# Shaping a minibinder against P47

A tyrosine stood out on one strand of the target site, with a glutamate and an asparagine close by and hydrophobic side chains on the surrounding strands and loops. The site belonged to the 6-Cys domain of P47, a female gametocyte surface protein of Plasmodium berghei.

Target sequence: NIDGCDFTVPKGKGLYKNGFALSEINNDEEICTVHIGRGQNSNAAGLKCPYNLTPAHCFKHVLYEKKYKNGNNVFQTFLLDDVLRTVDIEYYYNAKLSAHIVGIPTIPEKSETVRCVCEHDGKKGIMELKISSSKN

Starting minibinder, 79 residues: QSSNYSLSKGAVKARLKLISRLVEIYEKLLKGQKKEAIKELKKYFKEFYDKKVKKFPEKERKFFTGFMKDALKFFEEAQ

This is the structural model for those sequences.
């Protein structure tokens, strides 16, 4: 019903369209991909992670792979405002619910992909948020 | 300028507020308070419509009423 990743409920259950209980994954990690932006019918995404969340203040902070001209790409924590080059981003966080929501009223000039990682007992659910600036 | 969202910037911001409240009310449903959650959801949807949705153009109003109807159905059908 809502675009997002809930890492506490079985796949296909609950309020969020995506996600999976971390206890369900067979590998050490699995990716939960959410698309928003141009060409999508979605301008917001949610994340539920009552476990270890990296960065802890997702979506205000996100993991982002910055590419350098020398080919030395580094995956680091950035402010999402800086990644999207705008301050026109809406954030919601409720600690009691372990719920994070981001809304993006203005479409970014470039498509960007960011991540937040939810980890419990050696298993990782990787929320990969793809924010599209263009689609045919 | 052609935007690929079907909603204006104001409507996008209003939608975030609506989704945030929906998530909060949904947590009450998960705690076994289904009747109270549905009552609260209906009250909030009426207030949200009167305060925000009525001010949008017809196309956006239809979007919001559709979303709210679908969300209410989801709550009513939940176990």
């Amino acid at each position: 019903n809502i675009d997002g990743c809930d890492f506490t409920v079985p796949k296909g259950k609950g309020l969020y369209k995506n996600g999976f209980a971390l206890s369900e994954i067979n590998n050490d990690e699995e990716i939960c991909t959410v698309h928003i932006g141009r060409g999508q019918n979605s301008n917001a995404a949610g994340l539920k992670c009552p476990y270890n969340l990296t960065p802890a203040h997702c979506f205000k902070h996100v993991l982002y792979e910055k590419k350098y001209k020398n080919g030395n790409n580094v995956f680091q924590t950035f402010l999402l405002d800086d990644v999207l080059r705008t301050v026109d981003i809406e954030y919601y966080y409720n600690a009691k619910l372990s719920a994070h929501i981001v809304g993006i009223p203005t479409i970014p000039e470039k498509s960007e992909t960011v991540r937040c990682v939810c980890e419990h007992d050696g298993k990782k659910g990787i929320m990969e948020l793809k924010i599209s600036s263009s689609k045919n | 300028q052609s935007s690929n969202y079907s909603l204006s910037k104001g409507a996008v911001k209003a939608r975030l507020k609506l989704i945030s409240r929906l998530v909060e009310i949904y947590e009450k449903l998960l705690k076994g308070q289904k009747k109270e959650a549905i009552k609260e959801l209906k009250k909030y949807f009426k207030e949200f419509y009167d305060k925000k949705v009525k001010k949008f153009p017809e196309k956006e109003r239809k979007f919001f009423t559709g979303f709210m109807k679908d969300a209410l159905k989801f709550f009513e059908e939940a176990q």

That tyrosine was target Y92. The binder laid helix 1 across the site, with further contacts from its N-terminal loop and helix 3. Every structure and binding effect described here was computed, not measured.

## 1. Y to Q at position 26

Binder Y26, in helix 1, rested against target L15. With glutamine there, the design came out behind the start in the prediction, and the edit was dropped. No reliable pose emerged, but a flexible, polar amide was probably a poor substitute for an aromatic ring beside a leucine.

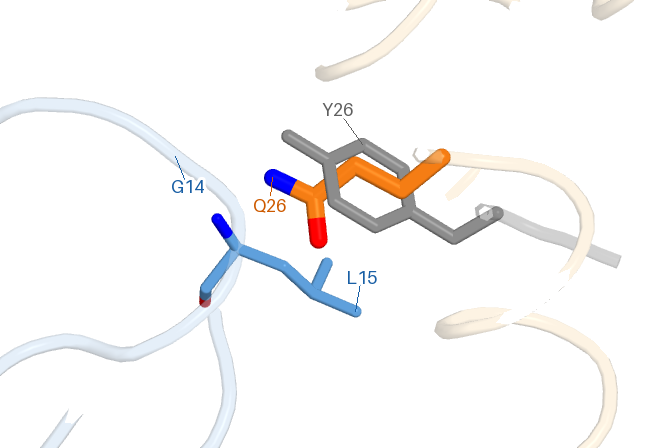
Y to Q at position 26 near target G14 and L15, with the old side chain gray, the new one orange and target residues blue. Only one of the repeated predictions is pictured each time, with dashes for its possible hydrogen bonds; the text goes by what most predictions agree on, which may be fewer bonds.

## 2. K to N at position 13

Binder K13, also in helix 1, leaned on target E90. Predicted affinity was lower with asparagine, so lysine stayed. The variant could not be placed with confidence, leaving no contacts to explain the decline.

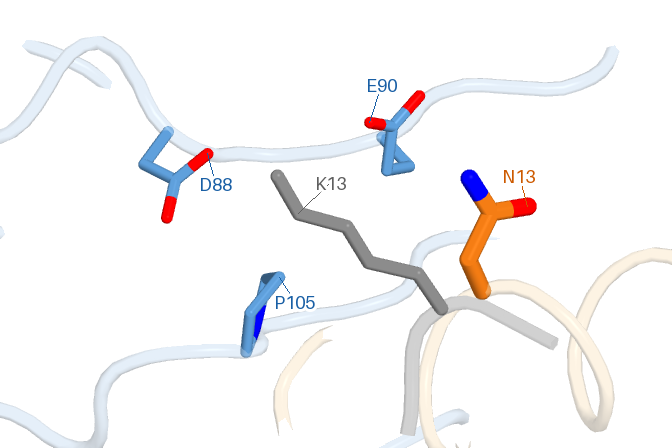
K to N at position 13, with target D88, E90 and P105.

## 3. N to D at position 4

In the binder's loop, N4 only grazed target R38 and I107. Aspartate left computed binding about level and was not kept. It found no stable partner, and binder Y5 lost contact with target G37. The negative charge apparently gained nothing from the nearby arginine.

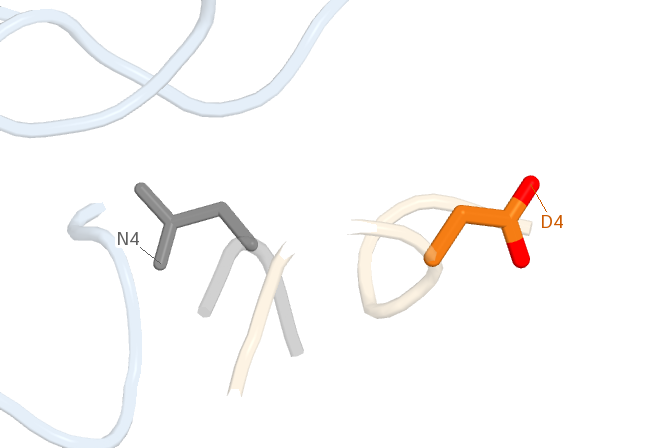
N to D at position 4, with the old binder laid onto the new pose and no target residue close enough to draw.

## 4. E to I at position 27

Binder E27, in helix 1, formed a salt bridge with target K48 and touched target L97. The calculation disfavored isoleucine, and glutamate remained. There was no trustworthy pose to inspect, though a hydrocarbon side chain cannot pair with a lysine's charge, which was the likely cost.

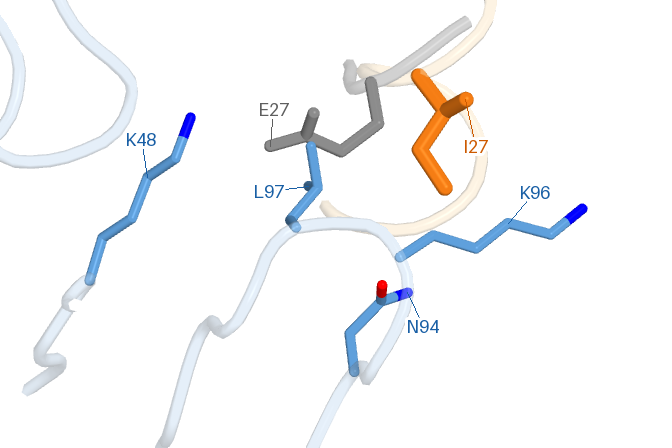
E to I at position 27, with target K48, N94, K96 and L97.

## 5. Y to W at position 26

This round exchanged binder Y26, which lay against target L15, for tryptophan. Computed binding went up sharply, and the variant became the running best.

W26 covered target G14 as well as L15 and hydrogen-bonded to the backbone of target K13. Along the helix, binder S20 gained a hydrogen bond to target N94, binder L16 reached target Y91, and binder V12 traded target N43 for E90. Tryptophan offers a broad ring system and an NH donor together. Considered alongside glutamine, which can donate but has no ring, it suggested that this target loop rewarded aromatic surface.

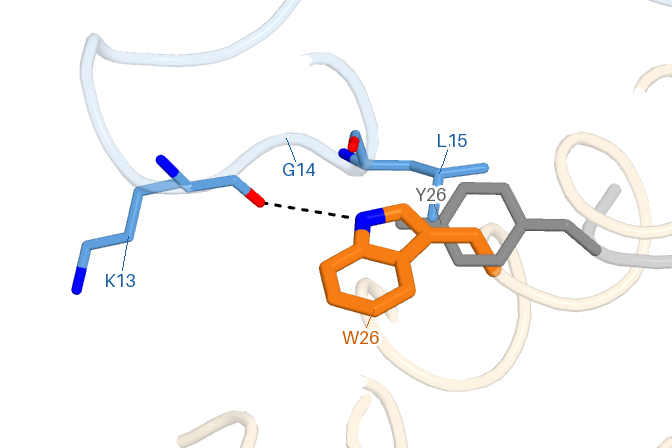
Y to W at position 26, with target K13, G14 and L15.

## 6. S to Q at position 6

S6, in the binder's loop, made slight contact with target P105. Glutamine came out far behind in the prediction and was discarded. It merely brushed target R38, while binder Y5 lost its contact with target I107. The longer side chain may have unseated its neighbor.

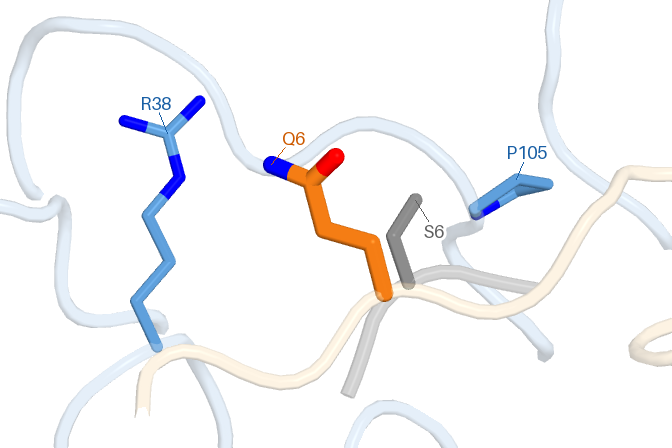
S to Q at position 6, with target R38 and P105.

## 7. F to K at position 74

From helix 3, binder F74 touched target N1 and L15. Predicted affinity was higher with lysine, which joined W26 in the running best. K74 still lay against target L15, presumably through its hydrocarbon stem, while binder F75 lost contact with that leucine. No new salt bridge appeared, and the contacts did not explain the gain.

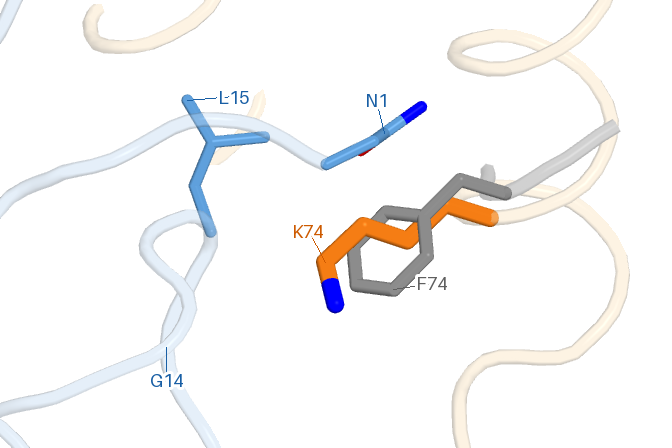
F to K at position 74, with target N1, G14 and L15.

## 8. R to A at position 15

Binder R15, in helix 1, hydrogen-bonded to target N43 and the backbone of target N41, and touched target A44. Alanine was strongly disfavored by the calculation, so arginine stayed. A15 made no lasting target contact, probably because a methyl group had neither the reach nor the donors for that polar loop.

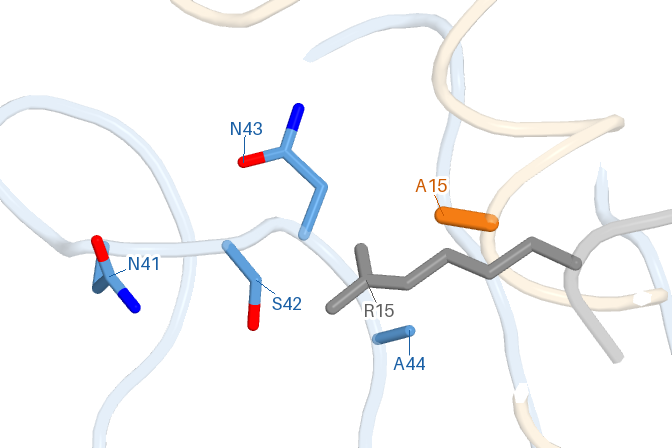
R to A at position 15, with target N41, S42, N43 and A44.

## 9. S to Q at position 20

Midway along helix 1, binder S20 sat against target Y92 and hydrogen-bonded to target N94. Computed binding went down with glutamine, and the edit was set aside.

Q20 kept the tyrosine contact but lost the hydrogen bond. Binder K9 and V12 left target E90, breaking K9's salt bridge, although contacts formed elsewhere with target I2 and G14. The extra length may have shifted the helix.

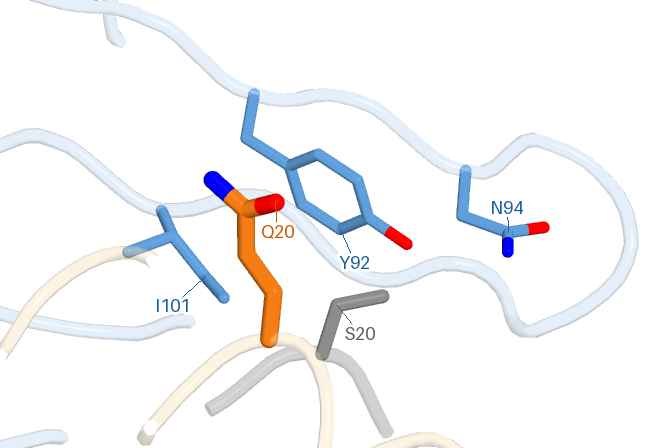
S to Q at position 20, with target Y92, N94 and I101.

## 10. F to S at position 63

Binder F63, in helix 3, scarcely reached target N41. Serine made little difference to predicted affinity and was not adopted. S63 had no stable target contact; binder F75 regained target L15, and binder R15 lost target A44. The ring seemed to contribute little to the interface.

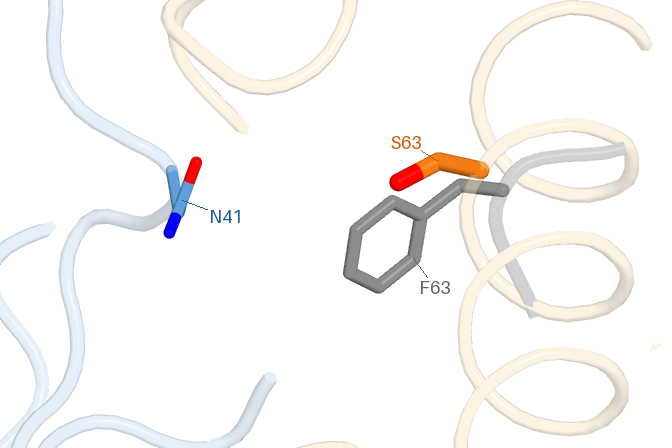
F to S at position 63, with target N41.

## 11. F to W at position 67

A turn along helix 3, binder F67 rested on target I2. Tryptophan came out behind in the prediction, leaving the running best unchanged. W67 touched the same isoleucine, and binder Y5 gained target G37, so the contacts offered no clear cause. The larger ring may have fitted less comfortably.

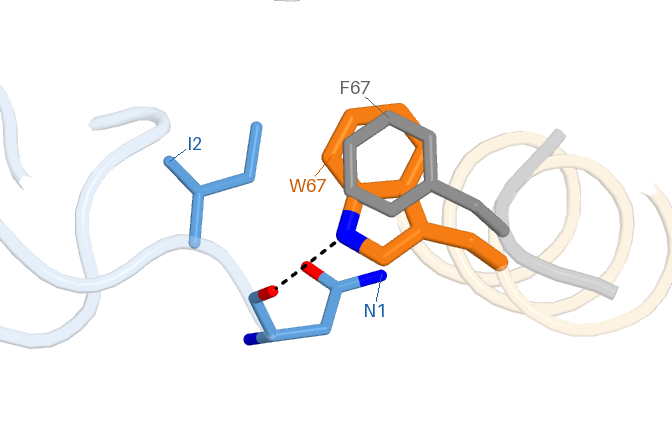
F to W at position 67, with target N1 and I2.

## 12. S to T at position 20

Threonine added a methyl group to binder S20, the partner of target Y92 and N94. Predicted affinity was lower, and serine was retained.

T20 touched target Y92 and I101, and the helix gained contacts with target N43, P105 and T106. Yet, as with glutamine, the bond to target N94 disappeared and binder K9 and V12 left target E90. Having a hydroxyl was apparently not enough without serine's small size.

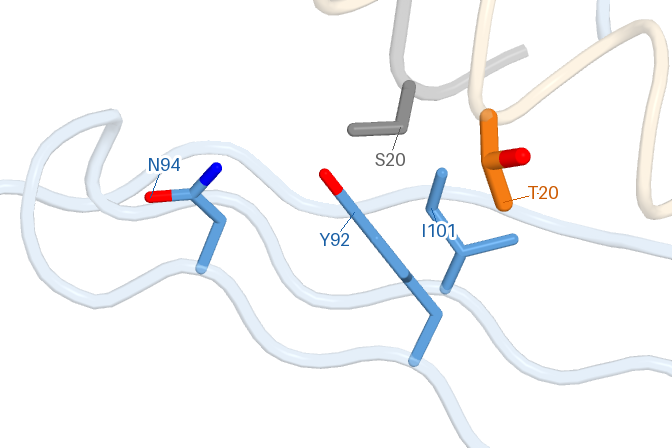
S to T at position 20, with target Y92, N94 and I101.

## 13. L to F at position 22

In the running best, L22 of helix 1 lightly brushed target I2 and L15. With phenylalanine, computed binding went down steeply, and the edit was dropped. No dependable pose was found. The rigid ring may have crowded the interface or the binder's own core.

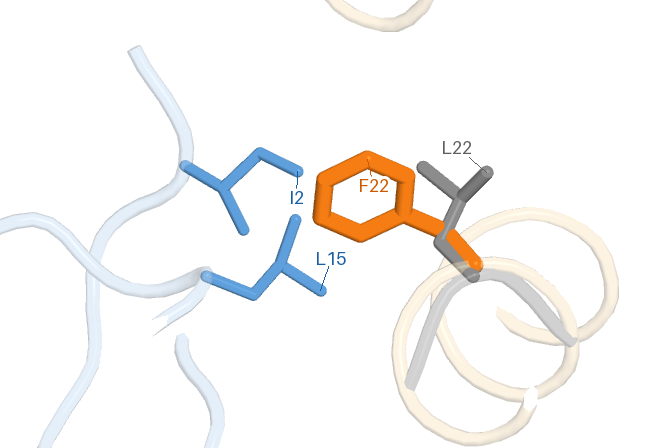
L to F at position 22, with the variant laid onto the earlier design's pose beside target I2 and L15.

## 14. I to R at position 19

Binder I19, in helix 1, pressed against target I101. The calculation heavily disfavored arginine, so isoleucine remained. The variant's placement was uncertain, but burying a long, charged side chain against a hydrophobic strand was a plausible penalty.

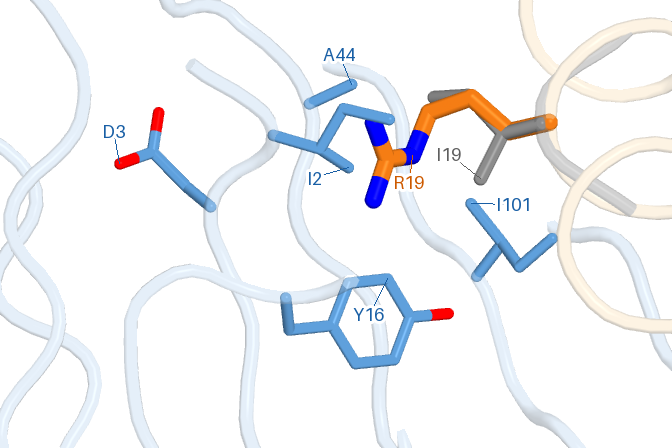
I to R at position 19, with the variant laid onto the earlier design's pose near target I2, D3, Y16, A44 and I101.

## 15. N to P at position 4

By now, binder N4 hydrogen-bonded to the backbone of target G37, R38 and G39 and lay against target G37, R38 and I107. Proline came out ahead in the prediction and was carried forward with W26 and K74.

P4 settled against target N41, S42 and N43, with a hydrogen bond from its backbone to N43. Binder Y5 gained target G37 and bonds to the backbone of target R38 and S42, while binder V12 and R15 lost some packing. Proline restricts backbone motion and may have steadied this new loop arrangement.

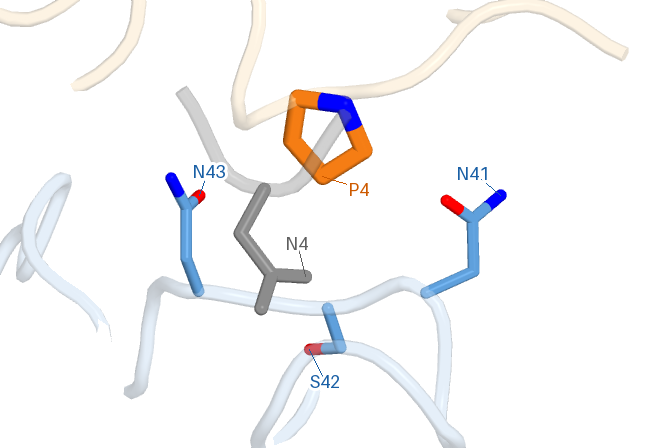
N to P at position 4, with the old binder laid onto the new pose beside target N41, S42 and N43.

## 16. E to K at position 24

Binder E24, in helix 1, hydrogen-bonded to target N94 and touched target L97. Predicted affinity was much lower with lysine, which was not kept. K24 held the leucine contact but lost the bond, and the binder's loop lost hydrogen bonds to target N43 and R38. Lysine's side chain cannot accept a hydrogen bond, which probably mattered here.

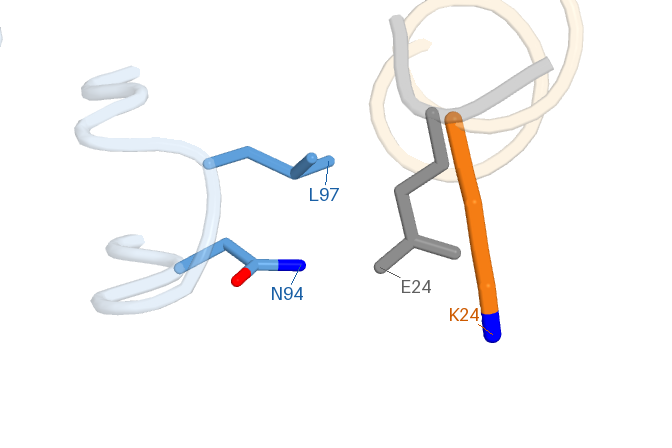
E to K at position 24, with target N94 and L97.

## 17. V to M at position 23

Binder V23, in helix 1, nestled among target L15, Y16 and L97. Methionine came out roughly even in the prediction, and valine stayed. M23 kept target L15 and Y16 but exchanged L97 for K48 and A99. This patch seemed to accommodate either hydrophobic shape.

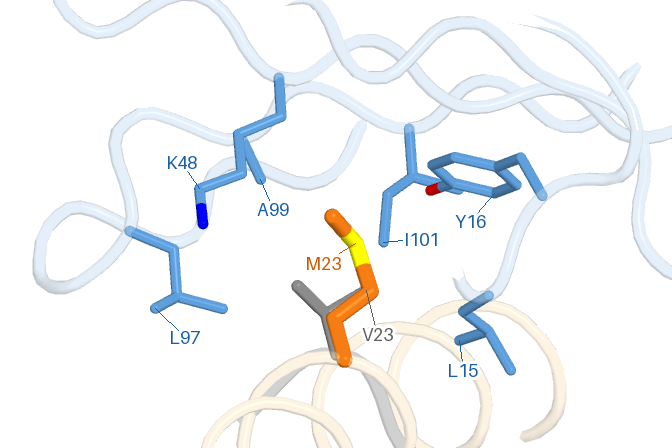
V to M at position 23, with target L15, Y16, K48, L97, A99 and I101.

## 18. E to R at position 24

This round put arginine in place of binder E24, which contacted target N94 and L97. Computed binding went down by a wide margin, and glutamate was retained. Like lysine, R24 kept target L97 but lost the bond to N94, and the binder's loop contacts shifted. Both results suggested a need for an acceptor, a negative charge, or both.

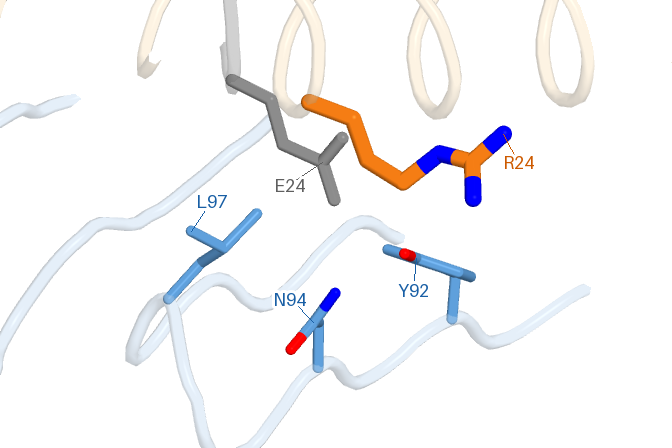
E to R at position 24, with target Y92, N94 and L97.

## 19. K to G at position 13

Binder K13 now only skimmed target E90. The calculation was about neutral toward glycine, and the running best stood. G13 also skimmed E90, and binder V12 regained target G103. Lysine thus seemed dispensable here, so the decline in round 2 may have reflected asparagine itself or the earlier design.

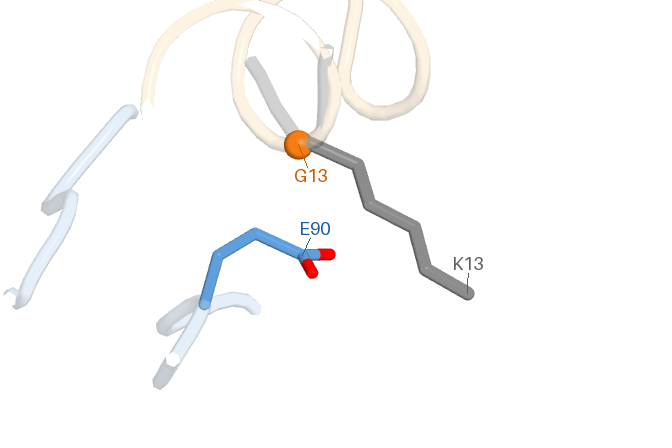
K to G at position 13, with target E90.

## What the target wanted from a binder

The overall best combined N to P at position 4, Y to W at position 26 and F to K at position 74. Its predicted affinity was far higher than the start's, and its interface was modelled with confidence.

Final sequence: QSSPYSLSKGAVKARLKLISRLVEIWEKLLKGQKKEAIKELKKYFKEFYDKKVKKFPEKERKFFTGFMKDALKKFEEAQ

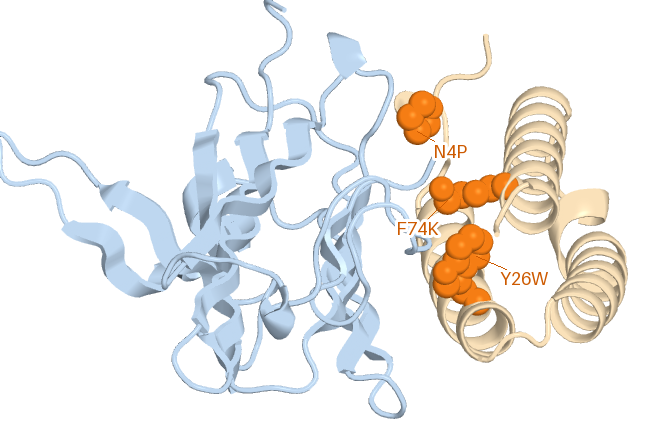
The whole final complex, with the target pale blue, the binder pale orange and side chains that differ from the start as orange spheres.

The predictions favored a helix with a hydrophobic face: binder L16 and I19 on the strands around target Y92 and I101, valine or methionine at 23, and tryptophan at 26 against the target's K13 to L15 loop. Around that face they favored specific polar partners: arginine at 15 for target N43, a small serine at 20 and glutamate at 24 for target N94, and glutamate at 27 for target K48. Elsewhere in the binder, they preferred proline at 4 beside the well-connected Y5, and lysine over phenylalanine at 74.

The calculation disfavored positive charge at binder positions 19 and 24, extra bulk at 6, 20, 22 and 67, asparagine at 13, loss of the ring at 26, and nonpolar replacements at 15 and 27.